Designing a nanobody against a Paenibacillus DUF370 protein

The target is a DUF370 domain-containing protein from Paenibacillus, and the sequence used may cover only one domain of it. The starting binder is a nanobody (VHH) of 124 residues.

Target sequence: MTFEAGQVLVSDQDFESAIKHKVLVHVSQNGVRQRPINTISGYNEKTITLSDGKRILREAHIFRTLTEEESKEQQ

Starting nanobody: QVQLVESVGGLVQPGDSLRLSCAASGPKFSRLFVAWFRQVPGKEREFVSHISNIGRTEYADSVEGRFTISRDSAKRTVYLQMNTLAPEDTAAYYCAANYWYDARPYSPSVYDSWGQGTLVTVSS

Predicted structure:
């Protein structure tokens, strides 16, 4: 499964696919970006683990793929 | 903490099929990630197969197409159907589980719980 630009990740299937395809993820809370752009290395019922080792609560944060503009900034 | 019990293995002939089961006791079977590993004496544990909590499966290249991992929530059990067995499949088989998905499901170190192991022998 591939993701569209700016797609919000919510389900276990979303996160599992994002890990498999090494998708870059934006993480925010209350509209504010919380972490450097990163891939995801794991998940469970309550947390998402970023590839830098940081564990982020699923319920309290928005996880999404990069927009087209954000992707250009990573190049 | 989940406890895992494998079915009894067996002695079979090349070309035979065998189904292993891994019964899980403990909370939240629906959140469990389960893998099968195998080990030949003198070698490291080898990844065989993984099934995620949502039913997505992964296989080692050496068994893909011959082995099938599945889960049955009503029976709280994960199965490994092994078809077209060959002498190279002879090993102790272990089920392993944890409550998270890791990008490296093939690594034994990510699993918190392990069965006692069951011997499968395929005669040469």
């Amino acid at each position: 499964m591939t993701f569209e630009a700016g797609q919000v990740l919510v389900s276990d299937q979303d996160f599992e696919s994002a890990i498999k395809h090494k998708v870059l993820v934006h993480v925010s809370q209350n509209g504010v970006r919380q972490r450097p752009i990163n891939t995801i290395s794991g998940y469970n019922e309550k947390t998402i683990t970023l590839s830098d080792g940081k564990r982020i609560l699923r319920e309290a944060h928005i996880f999404r793929t990069l927009t087209e503009e954000e992707s250009k900034e990573q190049q | 903490q989940v406890q895992l019990v494998e079915s009894v293995g067996g002695l079979v002939q090349p070309g035979d099929s065998l189904r292993l089961s891994c019964a899980a006791s403990g909370p939240k079977f629906s959140r469990l990630f389960v893998a099968w590993f195998r080990q030949v004496p003198g070698k490291e544990r080898e990844f065989v197969s993984h099934i995620s909590n949502i039913g997505r499966t992964e296989y080692a290249d050496s068994v893909e197409g011959r082995f099938t991992i599945s889960r049955d929530s009503a029976k709280r059990t994960v199965y490994l159907q092994m078809n077209t067995l060959a002498p190279e499949d002879t090993a102790a088989y272990y089920c392993a589980a944890n409550y998270w998905y890791d990008a490296r499901p093939y690594s034994p170190s990510v699993y918190d719980s392990w069965g006692q192991g069951t011997l499968v022998t395929v005669s040469s």

Residues are numbered sequentially along each chain, not by an antibody numbering scheme. Every structure and outcome here comes from computer prediction, and none has been measured in an experiment.

The nanobody sits across a target helix bearing Asp12, Gln13, Glu16 and Ile19, and a strand running from Ser41 to Tyr43 into a loop at Asn44 and Glu45. In CDR1, Lys28 forms a salt bridge with target Glu45, and Phe33 rests on Tyr43. Arg31, also in CDR1, pairs with target Asp12 and lies against Glu45, close to the like charge of target Arg58.

CDR2 faces the helix. Its Ser52 hydrogen bonds to target Glu16, and its Asn53 to Asp12 and Tyr43, while Ile54 and Arg56 lie against the helix surface. In CDR3, Trp100 covers target Tyr43 and Asn44, and Tyr101 lies against Glu16, Ile19 and Tyr43. Backbone hydrogen bonds join binder Tyr101 to target Tyr43 and binder Ala103 to target Ser41.

Each step mutates the running best, initially this design, and is compared with it.

Step 1. Mutating tyrosine 99 to phenylalanine in CDR3 lowers predicted affinity. Tyr99 only grazes target Asn44, yet without its hydroxyl the nanobody cannot be placed reliably on the target. So slight a contact does not explain the loss, and the mutation is dropped.

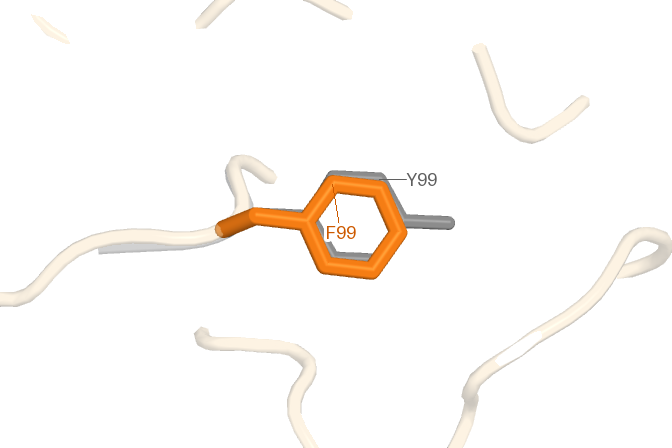
Tyrosine 99 to phenylalanine, with no target residue near enough to draw; in the close-ups, old side chains are gray, new ones orange and target residues blue. Throughout, dashed lines are the polar contacts of just the one model drawn; the text follows the consensus of the predictions, so the two can differ.

Step 2. Arginine 31 to asparagine in CDR1 is combined with alanine 103 to asparagine in CDR3. Predicted affinity is lower, and the position of the nanobody becomes uncertain. Asparagine is shorter than arginine and uncharged, so it cannot reproduce the salt bridge with target Asp12. Ala103 bonds to target Ser41 through its backbone, where a larger side chain might crowd the fit. Either mutation could be responsible, and neither is kept.

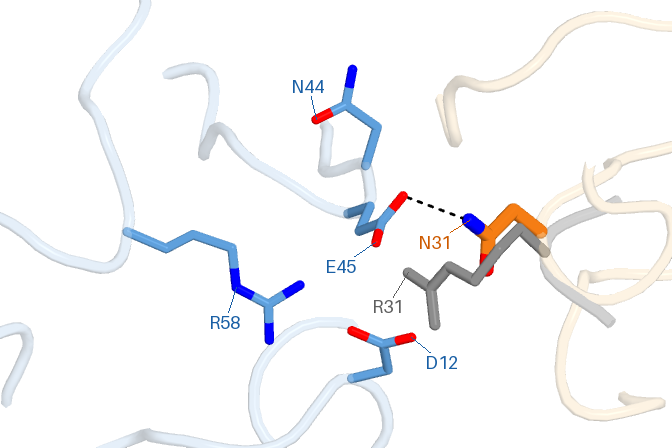
Arginine 31 to asparagine, with target Asp12, Asn44, Glu45 and Arg58.

Step 3. With arginine 31 to isoleucine, isoleucine 54 to valine and alanine 103 to serine, predicted affinity falls. No dependable binding geometry emerges. Isoleucine at 31 offers no charge to the acidic target residues nearby, and valine has less surface than Ile54 to lay against target Asp12, Gln13 and Glu16. Serine adds a hydroxyl beside the backbone bond to Ser41. These effects cannot be separated, and the starting design stands.

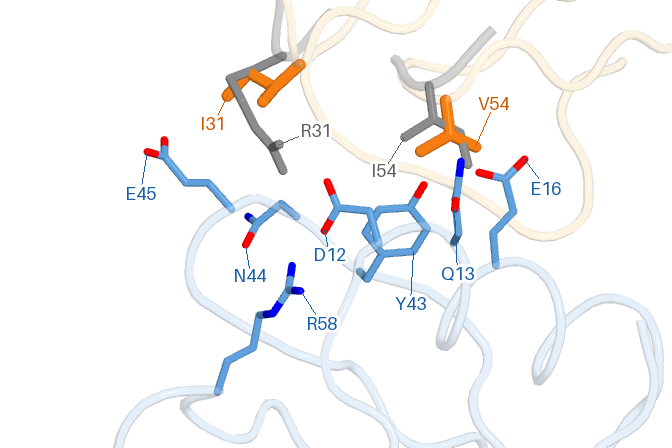
Isoleucine 54 to valine and arginine 31 to isoleucine, with target Asp12, Gln13, Glu16, Tyr43, Asn44, Glu45 and Arg58.

Step 4. Arginine 56 to tyrosine in CDR2, together with tyrosine 101 to asparagine in CDR3, gives lower predicted affinity and no reliable model of the complex. Arg56 rests only on target Glu16, whereas Tyr101 spans the helix and the strand. Asparagine could in principle keep the backbone bond to Tyr43 but cannot replace the ring's broad surface. That is a plausible cause, though not an isolated one, and both mutations are discarded.

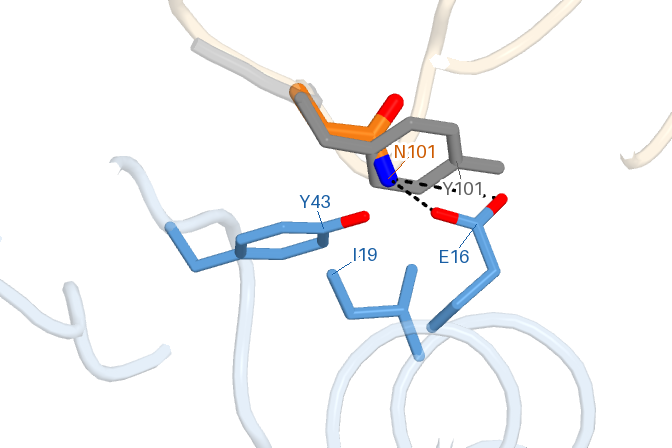
Tyrosine 101 to asparagine, with target Glu16, Ile19 and Tyr43.

Step 5. Isoleucine 54 to valine is paired with tyrosine 101 to aspartate, and predicted affinity drops. The prediction does not settle on a placement. Both mutations shrink side chains that cover the target helix, and aspartate would also bring a negative charge toward target Glu16 and the nonpolar Ile19. The running best is unchanged.

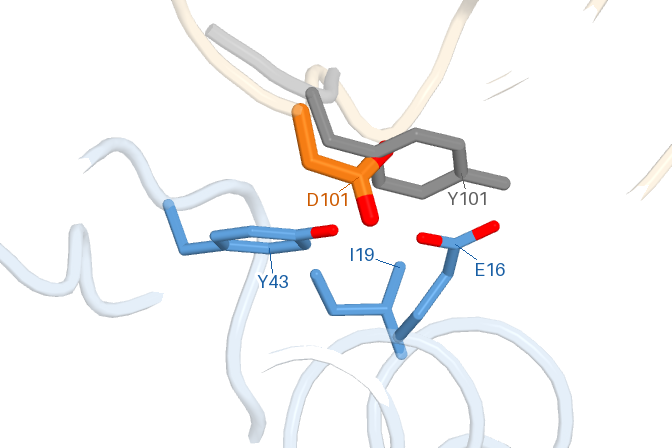
Tyrosine 101 to aspartate, with the variant laid onto the earlier design's pose beside target Glu16, Ile19 and Tyr43.

Step 6. Asparagine 53 to arginine in CDR2 and tryptophan 100 to phenylalanine in CDR3 together raise predicted affinity. Arg53 trades the asparagine's hydrogen bonds for a salt bridge with target Asp12. Phe100 keeps the contacts with target Tyr43 and Asn44 and adds Gly42 and Thr49, suggesting that the smaller ring sits more closely on the strands. CDR1 also adjusts: Arg31 gives up target Asp12 and takes over the salt bridge to Glu45 from Lys28. The gain belongs to the pair, and both mutations enter the running best.

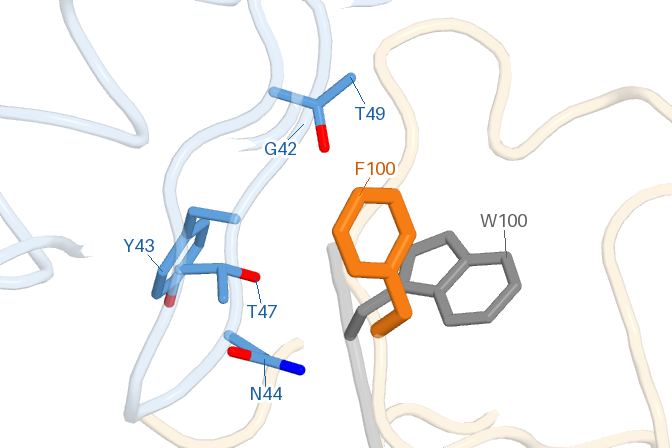
Tryptophan 100 to phenylalanine, with target Gly42, Tyr43, Asn44, Thr47 and Thr49.

Step 7. Phenylalanine 33 to histidine in CDR1 is made with serine 107 to lysine in CDR3. Predicted affinity is higher. His33 lies against target Tyr43 just as the phenylalanine does, and neither residue at 107 holds a lasting contact with the target. A more polar ring or an added positive charge might suit this acidic site, but the contacts themselves do not account for the gain. Both mutations are carried forward.

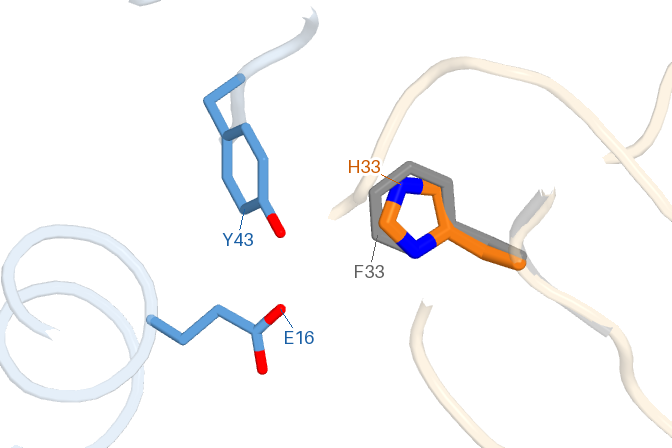
Phenylalanine 33 to histidine, with target Glu16 and Tyr43.

Step 8. The single mutation arginine 56 to threonine increases predicted affinity. In the running best, Arg56 hydrogen bonds to target Ser17 but brings its positive charge near target Lys20. The short, neutral threonine avoids that encounter and hydrogen bonds to Glu16 instead. Relief of repulsion and the new bond probably both help, which shows why a largely acidic helix need not welcome arginine everywhere. Thr56 is kept.

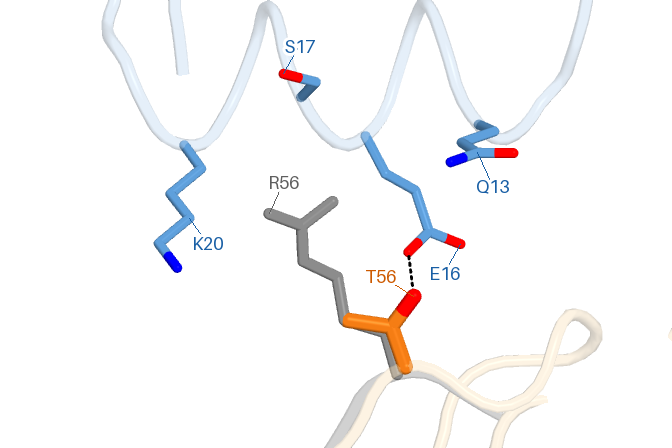
Arginine 56 to threonine, with target Gln13, Glu16, Ser17 and Lys20.

Step 9. In CDR3, asparagine 98 to serine, aspartate 102 to serine and arginine 104 to glutamate give higher predicted affinity. Positions 98 and 104 make no persistent contact with the target before or after. Asp102 brushes target Ser41, and Ser102 brushes both Ser41 and Gly42. So small a difference leaves the gain largely unexplained, although an effect on the loop's shape is possible. All three mutations join the running best.

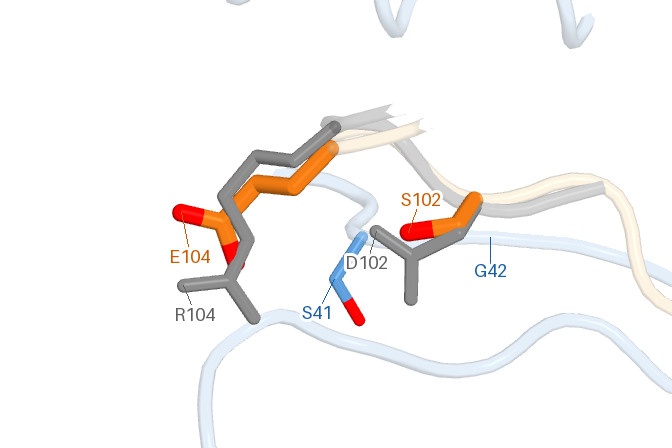
Aspartate 102 to serine and arginine 104 to glutamate, with target Ser41 and Gly42.

Step 10. Lysine 28 to threonine, histidine 33 to phenylalanine and threonine 56 to arginine leave predicted affinity far lower. In the running best, Lys28 again forms the salt bridge with target Glu45. Threonine loses it, and Arg31 also comes away from Glu45. Phe33 still rests on target Tyr43, but Arg56 gives up the threonine's hydrogen bond to Glu16 and returns a positive charge to the vicinity of Lys20. This agrees with step 8, and the lost hold on Glu45 probably adds to the cost. None is retained.

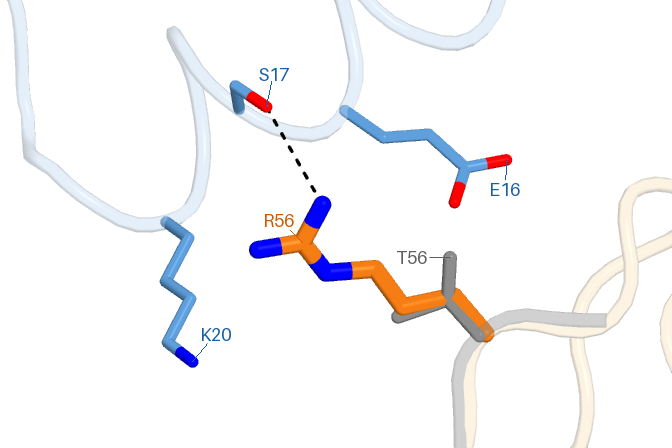
Threonine 56 to arginine, with target Glu16, Ser17 and Lys20.

Step 11. When isoleucine 54 to threonine accompanies tyrosine 99 to valine and tyrosine 101 to valine, predicted affinity falls steeply. Thr54 keeps its helix contacts and adds a hydrogen bond to target Glu16, and position 99 remains at the fringe. Val101 preserves the backbone bond and side-chain contact with target Tyr43 but no longer reaches Glu16 or Ile19. Elsewhere, Lys28 parts from target Glu45 and His33 from Tyr43. The ring at 101 may help seat the whole nanobody, though it is not tested alone. The variant is set aside.

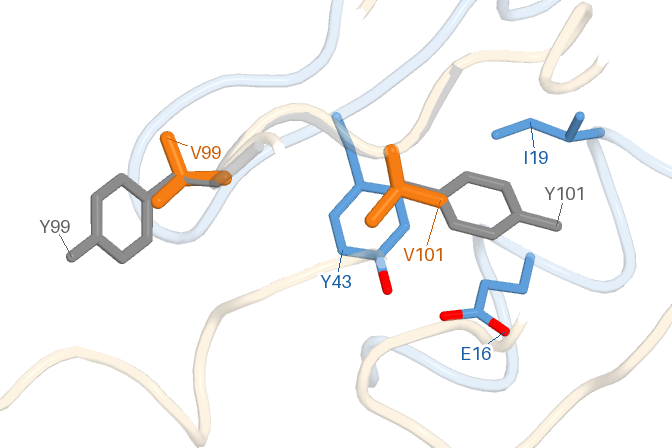
Tyrosine 101 to valine and tyrosine 99 to valine, with target Glu16, Ile19 and Tyr43.

Step 12. Arginine 31 to tyrosine, arginine 53 to lysine and tyrosine 101 to serine give much lower predicted affinity, with no trustworthy placement. Tyrosine removes the positive charge beside target Glu45. Lysine keeps a charge for Asp12 but lacks arginine's forked hydrogen-bonding group, and serine is too small to cover Ile19. Each could contribute, and the running best stays as it is.

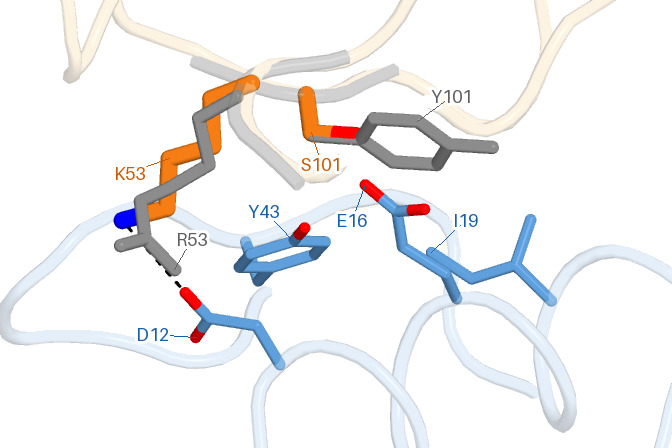
Tyrosine 101 to serine and arginine 53 to lysine, with target Asp12, Glu16, Ile19 and Tyr43.

Step 13. Serine 52 to arginine in CDR2 is tried with tyrosine 101 to aspartate. Predicted affinity is far lower, and the arrangement of the complex is unresolved. Both original residues meet target Glu16. Arginine complements its charge but may be too large for the serine's place, while aspartate would remove the ring and face Glu16 with a like charge. Both mutations are dropped.

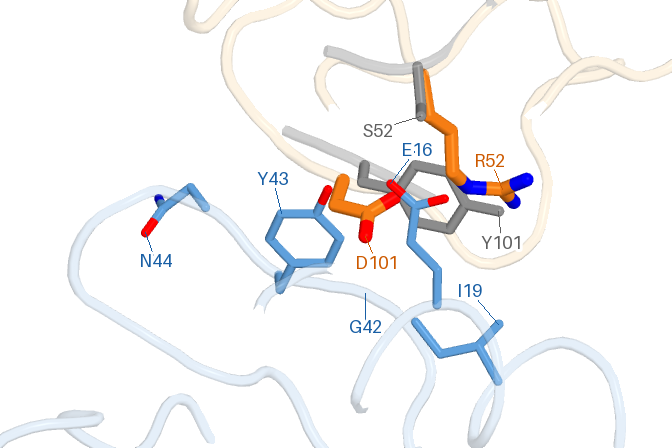
Tyrosine 101 to aspartate and serine 52 to arginine, with the variant laid onto the earlier design's pose beside target Glu16, Ile19, Gly42, Tyr43 and Asn44.

Step 14. On its own, serine 52 to leucine sharply lowers predicted affinity. The nanobody no longer finds a well-defined position. Leucine cannot make the serine's hydrogen bond to target Glu16, and would put nonpolar bulk against a charged group. The position appears to need a small side chain, a hydroxyl or both, and Ser52 stays.

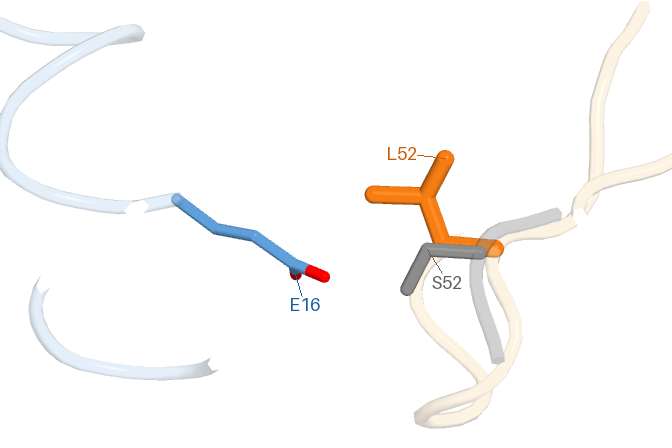
Serine 52 to leucine, with target Glu16.

Step 15. Phenylalanine 100 to methionine reduces predicted affinity. In the running best, the ring lies on target Gly42, Tyr43 and Thr49. Methionine keeps Gly42 and Tyr43 but exchanges Thr49 for Asn44. A flat, rigid ring probably fits the strand surface better than a flexible chain does, particularly over glycine, which has no side chain to obstruct it. Phe100 is retained.

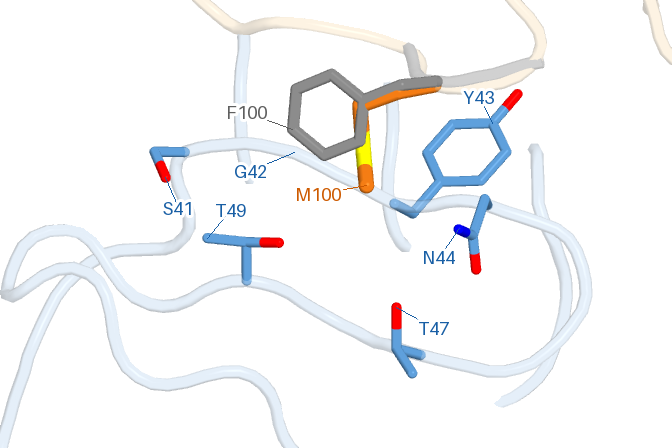
Phenylalanine 100 to methionine, with target Ser41, Gly42, Tyr43, Asn44, Thr47 and Thr49.

Step 16. Lysine 28 to threonine, tyrosine 99 to glutamate and phenylalanine 100 to tyrosine yield lower predicted affinity. Tyr100 keeps the ring's contacts and adds a hydrogen bond to the backbone of target Ser41, while Glu99 only skims Tyr43 and Asn44. Thr28 again forfeits the salt bridge with target Glu45. That loss, or the extra negative charge, may outweigh the new bond, so tyrosine at 100 cannot be judged separately. The variant is not adopted.

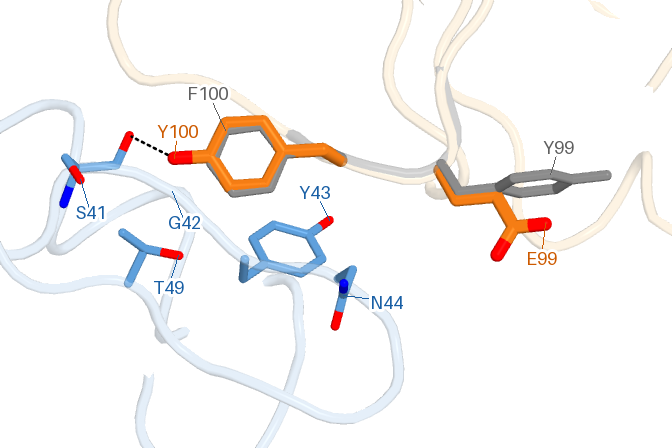
Phenylalanine 100 to tyrosine and tyrosine 99 to glutamate, with target Ser41, Gly42, Tyr43, Asn44 and Thr49.

Step 17. With isoleucine 54 to asparagine, predicted affinity is lower. Asn54 still touches target Gln13 and Glu16 and gains a hydrogen bond to Glu16, but it loses contact with Asp12. Even on this polar helix, the isoleucine's broad nonpolar surface seems to be worth more than an added hydrogen bond. Ile54 remains.

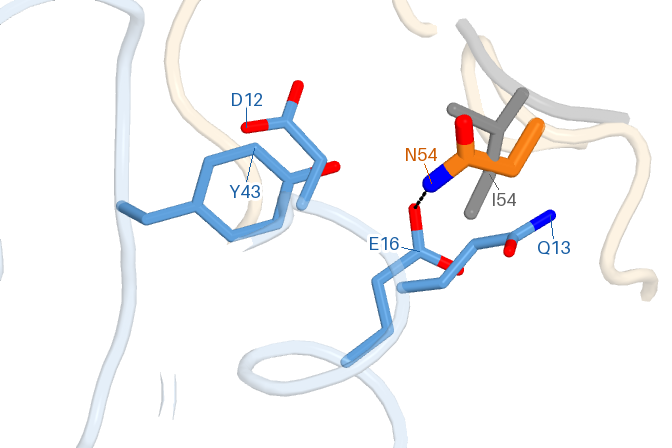
Isoleucine 54 to asparagine, with target Asp12, Gln13, Glu16 and Tyr43.

Step 18. Serine 52 to isoleucine brings a large drop in predicted affinity and leaves the binding geometry in doubt. Like leucine, isoleucine adds bulk and has no hydroxyl for target Glu16. Every replacement tried here is larger than serine, so crowding cannot be distinguished from loss of the bond. The mutation is discarded.

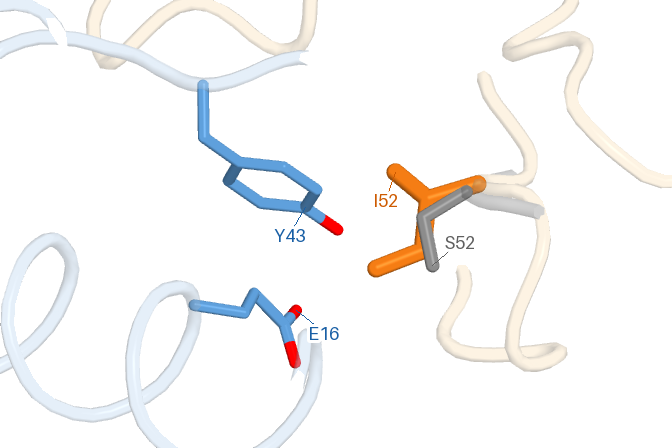
Serine 52 to isoleucine, with target Glu16 and Tyr43.

The best design overall is the one from step 9. It carries His33, Arg53, Thr56, Ser98, Phe100, Ser102, Glu104 and Lys107. Its predicted affinity is far higher than that of the start, and its interface is modelled with confidence.

Final nanobody: QVQLVESVGGLVQPGDSLRLSCAASGPKFSRLHVAWFRQVPGKEREFVSHISRIGTTEYADSVEGRFTISRDSAKRTVYLQMNTLAPEDTAAYYCAASYFYSAEPYKPSVYDSWGQGTLVTVSS

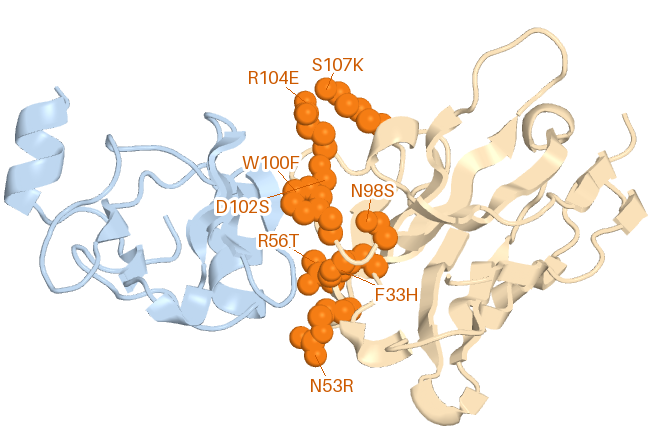
The whole final complex, with the target pale blue, the binder pale orange and the side chains that differ from the start as orange spheres.

Against the target helix, the predictions favor a small hydroxyl side chain at binder position 52 and threonine at 56, both bonding to Glu16, with nonpolar isoleucine at 54. Single mutations support each of these choices. They also appear to favor positive charge placed near the target's acids, with Arg53 pairing with Asp12, and Lys28 and Arg31 meeting Glu45.

Along the strand, the predictions favor aromatic rings and backbone pairing. Binder Phe100 covers target Gly42, Tyr43 and Thr49, and His33 rests on Tyr43. Tyr101 reaches across to target Glu16 and Ile19 while its backbone bonds to Tyr43, and Ala103 holds the backbone of Ser41. The changes at 33, 53, 98, 102, 104 and 107 are supported only as parts of combinations.

The predictions disfavor bulk at binder position 52, arginine at 56 near target Lys20, methionine at 100 and phenylalanine at 99. Every variant that shrinks Tyr101 or removes the charge at 28 or 31 also fares worse, though always alongside other mutations. They likewise argue against giving up close packing at position 54 for an extra hydrogen bond.